# Interface changes in an antibody Fv against a Polyangium STAS/SEC14 domain-containing protein

The target was a STAS/SEC14 domain-containing protein from Polyangium.

Target sequence: MSGGETRIGKHVVRLEPGDVLVMELRGKILPGEMKALAREADTRLLADGVVFVLCDIAEVTEFNQESRYELRDRPRKLPPHFVAYVGTPAPVRVVLDLIIRATSLITGAKIGHRFFDTRAAARAWFVEIRARSAPRASVTLGSVS

Starting Fv, numbered sequentially along each chain: VH: QVQLQESGPGLVKPSETLSLTCTVSGFSVSDDHWHWVRQAPGKGLEWLGVITYTGNTLYNTPFTSRLTISVDTSKNQFSLKLSSVTAADTAVYYCARFPIGAFDHWGQGTLVTVSS VL: EIVLTQSPDFQSVTPKEKVTITCRASMSIYSDLHWYQQKPDQSPKLLIKHASTLESGIPSRFSGSGSGTDFTLTINSLEAEDAATYYCQQSSSFRYTFGQGTKLEIK

Predicted complex (target, then binder):
Amino acid sequence: MSGGETRIGKHVVRLEPGDVLVMELRGKILPGEMKALAREADTRLLADGVVFVLCDIAEVTEFNQESRYELRDRPRKLPPHFVAYVGTPAPVRVVLDLIIRATSLITGAKIGHRFFDTRAAARAWFVEIRARSAPRASVTLGSVS
Amino acid sequence: QVQLQESGPGLVKPSETLSLTCTVSGFSVSDDHWHWVRQAPGKGLEWLGVITYTGNTLYNTPFTSRLTISVDTSKNQFSLKLSSVTAADTAVYYCARFPIGAFDHWGQGTLVTVSS
Amino acid sequence: EIVLTQSPDFQSVTPKEKVTITCRASMSIYSDLHWYQQKPDQSPKLLIKHASTLESGIPSRFSGSGSGTDFTLTINSLEAEDAATYYCQQSSSFRYTFGQGTKLEIK
């Protein structure tokens, strides 16, 4: 493993050059692991200029109530950011929609999210968002960072 | 200022489909999650399901084969369809909003009776 | 499925008395427990969210406490208008469930 990675159980968090955080989750997400993953993501969002999170959950086999609670239990207001979820089963999409909306309302954070089948599609979405927010483009949408 | 209003037929025949619409005022239906809850006469509250602001649905386990929740953004409405109804489906049906874990806005409720 | 069991099912109470209603969850729901009041022929009305947070516009005689599996709704000085059915509801599992209800009547 090269520098810039954090491993939490079978899960990997890495900061890419620029403003993208990649989270690769595998197998069962234990509550302590979910808490550590959320803390790592929050730290990068608050300190390291992260604007985009690519969260690949295609190989997750279990995400139970206790782990979902740790994802929701986030005491800090986060800066505006976008999350692309890759490989998300339909029932988990509902859970994530509910969690993200609740987090946004409780903390005041502006969090955009979308579901994708592939990392390539997710990264194309990030490109689209950057283009909409570019100062020279005269787009109808405001800056996202 | 958010208001929810149920509408639809109050009488449905057994084996047919119960269909209700909730009209949302003072808020965009595209910007939140929307729920259906019902209450049989003299009984407690029963959560039926949700449609999220991205269009994903989750139904209470007994209803997964019979229930459809959908959104019509052009009319600022969301809807419930419950197929193959029986007398056990006679209830007051509520639409509700759930932004942070609690149902803070409810429609007035509409009684649907399943009878021949 | 998370089952919520309320106690008592029914209580006849005297005005000005303190009333306690309990809700027990079949597994931990942390603080994801909410209380509703429903009067006859009316929609439910949110009283307490997240176990202990009083909803805006609800009288301060209502309070909630608890976490994990055991929760309590308290009415500190019952008024005649508090005669209603009270429900707890959990949002922890995302397939939401309600308790069976507690009916309060005035003696």

All structures and effects on binding described here were computed, not measured.

## Variant 1: heavy Asn56Ile

If tested, heavy Asn56Ile was expected to come out far behind the starting design, which served as the first baseline. Heavy Asn56, in CDR-H2, had rested against target Arg93 and Val94 and hydrogen-bonded to target Asp97. An isoleucine side chain cannot donate that bond, and its branched shape may also have fitted poorly. The variant could not be placed reliably on the target, so both explanations remained inferences. The baseline kept its asparagine.

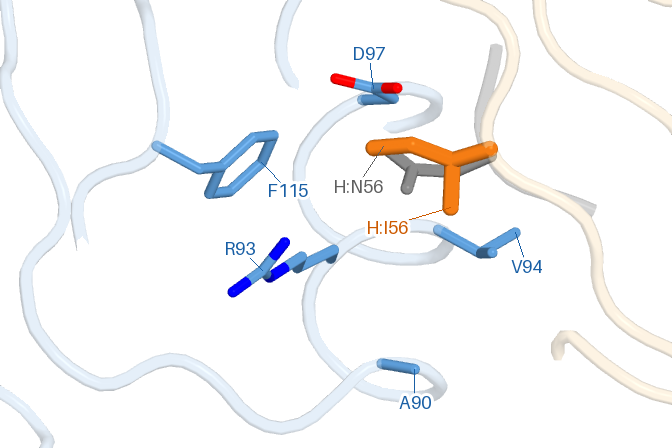
Heavy Asn56Ile near target Arg93, Val94 and Asp97, with the old side chain gray, the new one orange and the target's residues blue. Throughout, dashed lines are the polar contacts of just the one model drawn; the text follows the consensus of the predictions, so the two can differ.

## Variant 2: light Tyr30Gln

Introducing light Tyr30Gln was predicted to leave binding about the same. At this CDR-L1 position, glutamine lay against target Tyr69 as tyrosine had, and it added a hydrogen bond to target Arg72. Elsewhere, light Ser92 gained a hydrogen bond to target Tyr69, while heavy His33 lost its bond to the backbone of target Asp97. Gains and losses may have roughly cancelled, and the change was not adopted.

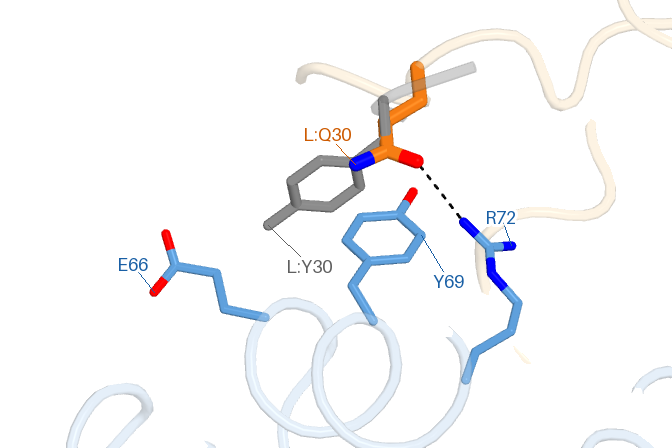
Light Tyr30Gln beside target Glu66, Tyr69 and Arg72.

## Variant 3: heavy Thr54Ser

The heavy Thr54Ser variant's predicted affinity increased. In CDR-H2, threonine had both hydrogen-bonded to target Asp97 and pressed against it, whereas serine kept only the bond. Serine retains threonine's hydroxyl but lacks its methyl group, which may have crowded the carboxylate or shielded it from water. A close contact is not necessarily a favorable one. This variant became the baseline.

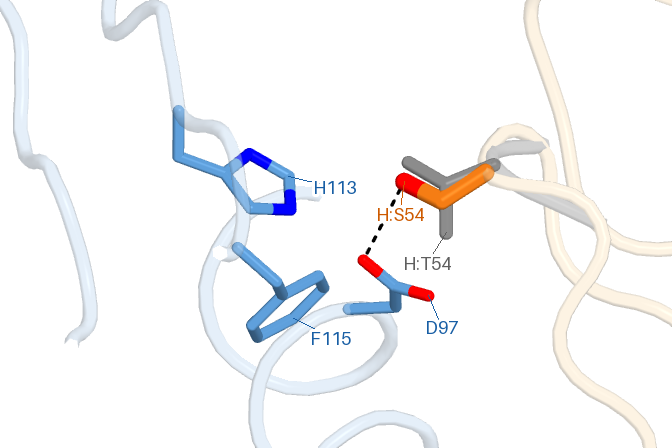
Heavy Thr54Ser with target Asp97, His113 and Phe115.

## Variant 4: heavy Asn56Ser

For heavy Asn56Ser, the prediction was much weaker affinity. In the baseline, heavy Asn56 touched target Arg93 and hydrogen-bonded to target Asp97; with serine, no dependable complex emerged. Serine can donate a hydrogen bond but is shorter, so it may have failed to reach the carboxylate. Together with the isoleucine result, this suggested a need for both polarity and reach. Asparagine stayed.

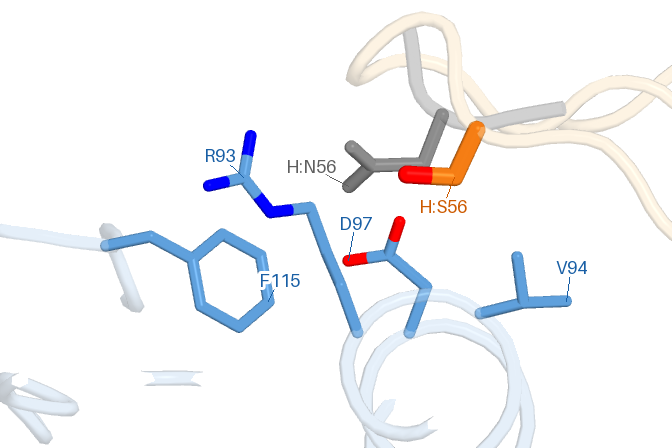
Heavy Asn56Ser next to target Arg93, Val94 and Asp97.

## Variant 5: light Asp32Arg

In a test, light Asp32Arg would be expected to trail the baseline by a wide margin. Light Asp32, in CDR-L1, had formed a salt bridge with target Arg72. Reversing the charge probably turned attraction into repulsion while also adding bulk, although the modelled complex was too uncertain to show new contacts. The change was dropped.

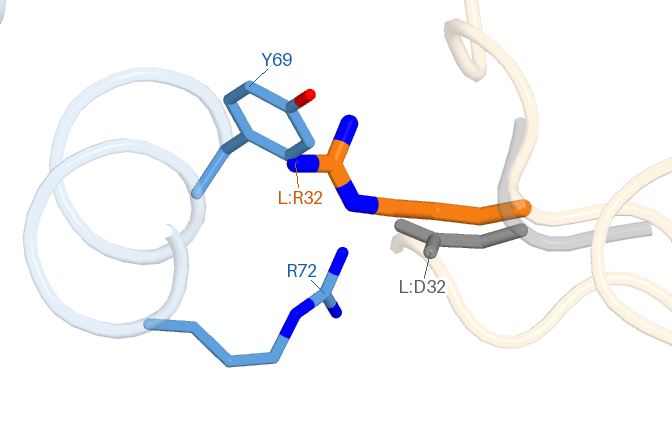
Light Asp32Arg, laid onto the baseline's pose, with target Tyr69 and Arg72.

## Variant 6: heavy Ile100Arg

Introducing heavy Ile100Arg was predicted to lower binding sharply. Heavy Ile100, in CDR-H3, had made a hydrophobic contact with target Leu105, and the arginine variant had no trustworthy bound arrangement. A charged group is costly to remove from water, and leucine offers no polar partner in return, which plausibly accounted for the loss. Isoleucine was retained.

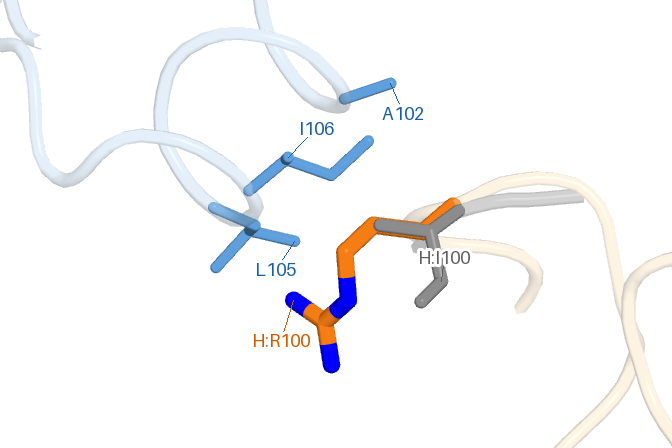
Heavy Ile100Arg, superimposed on the baseline's pose, near target Ala102, Leu105 and Ile106.

## Variant 7: light Tyr30Leu

The light Tyr30Leu variant's computed affinity decreased. Leucine still sat against target Tyr69, as tyrosine had, so the contacts alone did not explain the result. Since glutamine had been tolerated, an aromatic ring seemed unnecessary. One possibility was that the site preferred a flat group with some polarity, which tyrosine and glutamine both offer. The baseline was unchanged.

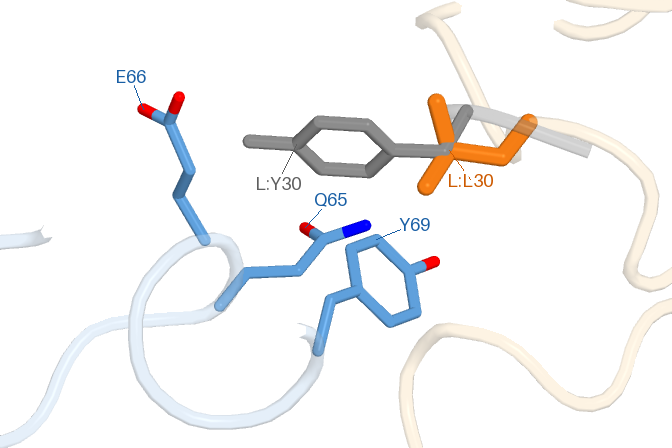
Light Tyr30Leu alongside target Gln65, Glu66 and Tyr69.

## Variant 8: light Phe94His

Light Phe94His greatly weakened predicted affinity. The phenylalanine, in CDR-L3, had nestled against target Arg68 and Val95. Histidine is also aromatic, but it is smaller and more polar, so it probably made a poor substitute against this partly hydrophobic surface. How the variant would sit on the target was left unresolved, and phenylalanine was kept.

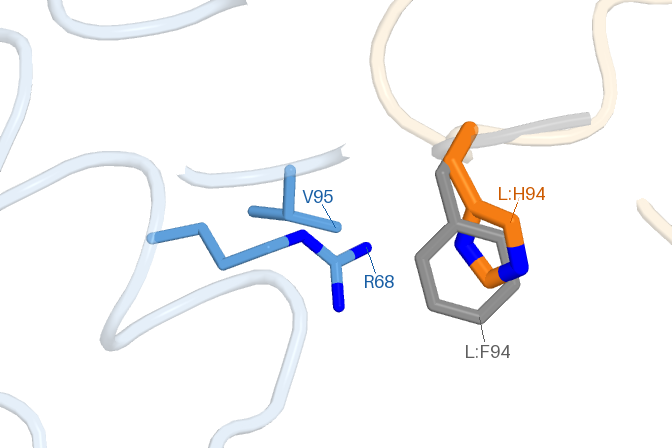
Light Phe94His, overlaid on the baseline's pose, with target Arg68 and Val95.

## Variant 9: heavy His33Tyr

If tested, heavy His33Tyr was expected to fall far short of the baseline. Heavy His33, in CDR-H1, had fitted against target Asp97, Leu98 and Arg101 and hydrogen-bonded to the backbone of that aspartate. Tyrosine yielded no reliable model of the complex. Its longer side chain may have been too large for the space, with its hydroxyl too far out to make the same bond. Histidine remained.

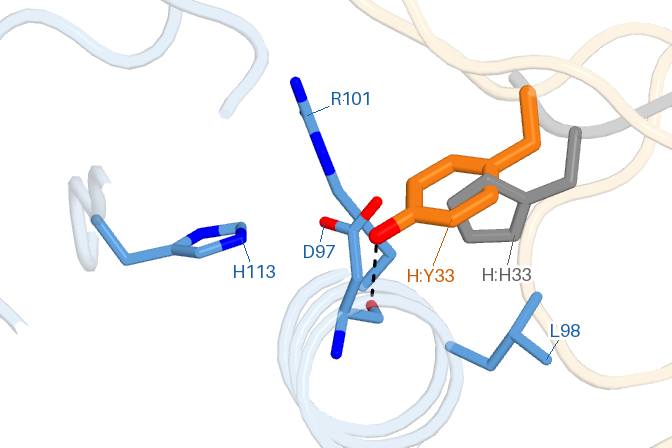
Heavy His33Tyr among target Asp97, Leu98, Arg101 and His113.

## Variant 10: heavy Asn56Pro

Introducing heavy Asn56Pro was predicted to reduce binding severely, and no clear bound position emerged. Proline has no donor to replace the asparagine's hydrogen bond to target Asp97. Its ring also restricts the backbone, which could have distorted CDR-H2 beside target Arg93. Like isoleucine and serine, it lacked the side-chain amide that seemed to suit this position. It was not carried forward.

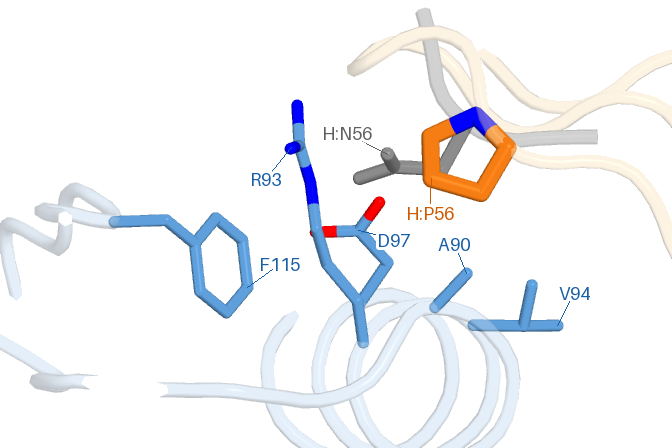
Heavy Asn56Pro with target Arg93, Val94 and Asp97.

## Variant 11: light Tyr96Trp

The light Tyr96Trp variant's modelled affinity rose. Tyrosine at this CDR-L3 position had only grazed target Leu98, whereas tryptophan packed against it, probably because the larger indole bridged a gap. The heavy chain gained contacts too: heavy Ile100 met target Ile106, and heavy Asp31 made a backbone hydrogen bond to target Arg101. Some of the benefit may therefore have come from a small shift in the overall fit. This became the baseline, carrying heavy Ser54 and light Trp96.

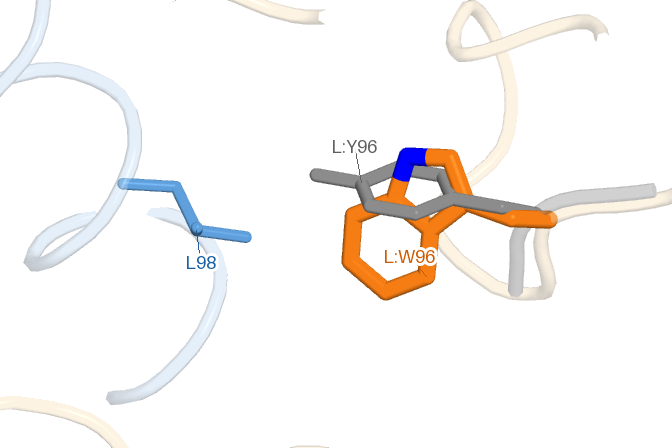
Light Tyr96Trp beside target Leu98.

## Variant 12: light Phe94Arg

For light Phe94Arg, the prediction was a large loss of affinity. In the new baseline, light Phe94 contacted target Arg68, Val95 and Leu98. Arginine would have brought a positive charge close to a like charge and to nonpolar side chains, and the variant could not be positioned with confidence. As with histidine, the likely problem was a polar group at a site suited to a hydrophobic one. The change was discarded.

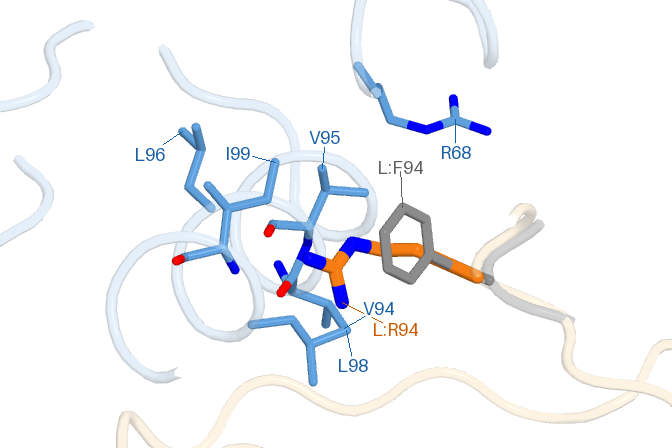
Light Phe94Arg, placed on the baseline's pose, near target Arg68, Val94, Val95 and Leu98.

## Variant 13: light Ser92Lys

Put to a test, light Ser92Lys would be expected to finish behind the baseline. The serine, in CDR-L3, had hydrogen-bonded to target Gln65. Lysine instead lay against target Glu66, formed a salt bridge with it and made a backbone hydrogen bond to target Arg68. Meanwhile, light Ser28 lost its backbone bond to target Gln65. The new contacts apparently did not repay those lost, perhaps because ordering a flexible lysine and stripping water from it both carry a cost. Serine stayed.

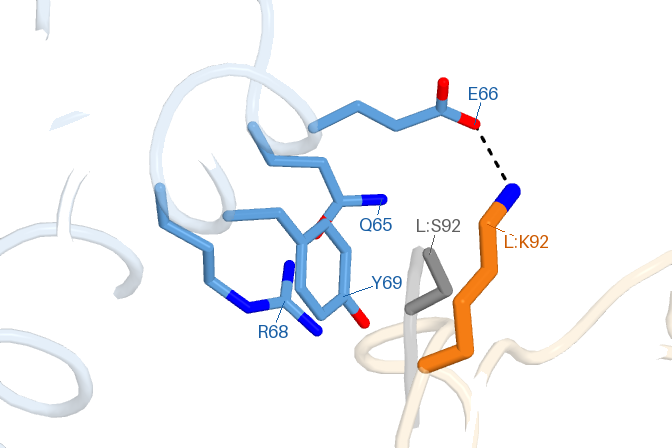
Light Ser92Lys with target Gln65, Glu66, Arg68 and Tyr69.

## Variant 14: heavy Pro99Ile

Introducing heavy Pro99Ile was predicted to raise binding. In CDR-H3, proline had merely brushed target Arg101, Ala102 and Leu105, while isoleucine settled against that leucine. Across the interface, light Ser93 gained contact with target Gln65 and a hydrogen bond to target Arg68, and light Phe94 traded target Arg68 for target Val94. Heavy Asp31 lost its backbone bond to target Arg101. Better hydrophobic packing was a plausible cause, though freeing the loop from proline's constraint may have helped. The change joined the baseline.

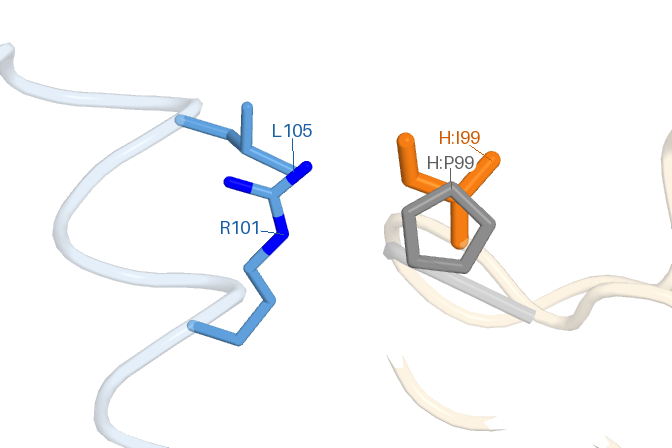
Heavy Pro99Ile next to target Arg101 and Leu105.

## Variant 15: light Trp96Tyr

The light Trp96Tyr variant's predicted affinity fell. Restoring tyrosine left only a glancing contact with target Leu98. Light Ser93 also lost its contacts with target Gln65 and Arg68, and light Phe94 returned from target Val94 to target Arg68. This reversal indicated that tryptophan still contributed with heavy Ile99 present, and that the rearranged CDR-L3 contacts probably depended on both residues. The baseline kept tryptophan.

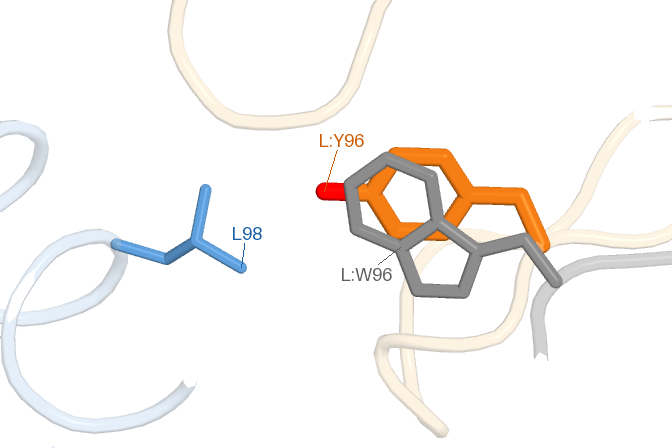
Light Trp96Tyr beside target Leu98.

## Variant 16: light Asp32Trp

Light Asp32Trp weakened computed affinity by a large margin. The salt bridge with target Arg72 gave way to packing against target Arg68. Backbone hydrogen bonds appeared from light Ser92 to target Arg68 and from light Phe94 to target Gln65, but that glutamine lost its bonds with light Ser28 and Ser92 and its contact with light Ser93. Arginine and tryptophan both removed the negative charge at light position 32, suggesting that the charge pair was hard to replace. Aspartate was retained.

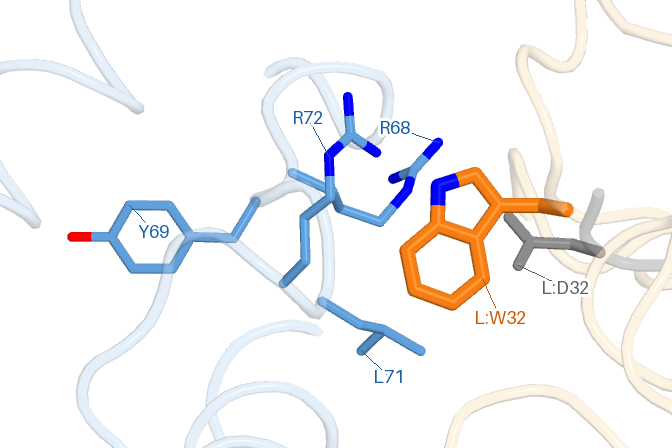
Light Asp32Trp among target Arg68, Tyr69, Leu71 and Arg72.

## The final design

The best design was variant 14, which combined heavy Thr54Ser, heavy Pro99Ile and light Tyr96Trp. It ranked far above the starting design in predicted binding, and its interface was modelled with confidence.

Final Fv: VH: QVQLQESGPGLVKPSETLSLTCTVSGFSVSDDHWHWVRQAPGKGLEWLGVITYSGNTLYNTPFTSRLTISVDTSKNQFSLKLSSVTAADTAVYYCARFIIGAFDHWGQGTLVTVSS VL: EIVLTQSPDFQSVTPKEKVTITCRASMSIYSDLHWYQQKPDQSPKLLIKHASTLESGIPSRFSGSGSGTDFTLTINSLEAEDAATYYCQQSSSFRWTFGQGTKLEIK

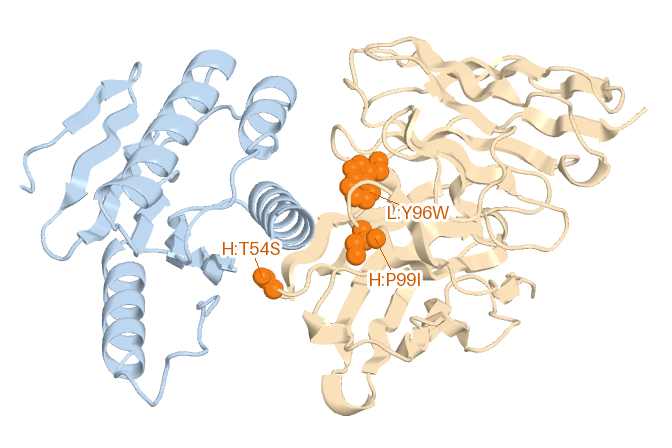
The whole final complex, with the target pale blue, the binder pale orange and the side chains that differ from the start as orange spheres.

## What this target wants from a binder

The predictions favored a close polar fit around target Asp97, part of a mostly helical site. Heavy Thr52, Ser54 and Asn56 hydrogen-bonded to it, and heavy His33 bonded to its backbone. The preferred side chains were a small hydroxyl at heavy 54, an amide at heavy 56 and histidine rather than the larger tyrosine at heavy 33.

They also favored hydrophobic side chains that reached the target's nonpolar surface: light Phe94 against target Val94, Val95 and Leu98, light Trp96 against target Leu98, and heavy Ile99 and Ile100 against target Leu105. Acidic residues met the target's arginines, with light Asp32 paired to target Arg72 and heavy Asp32, which was never varied, to target Arg101. Serine suited light 92 beside target Gln65, while light 30 accepted tyrosine or glutamine better than leucine.

The predictions argued against polar or charged replacements at light 94, a positive charge at heavy 100, and removal of the acid at light 32 or the amide at heavy 56. New contacts did not compensate when they displaced the hydrogen bonds around target Gln65. The favored changes trimmed a side chain while keeping its hydrogen bond, or turned a marginal touch into hydrophobic packing.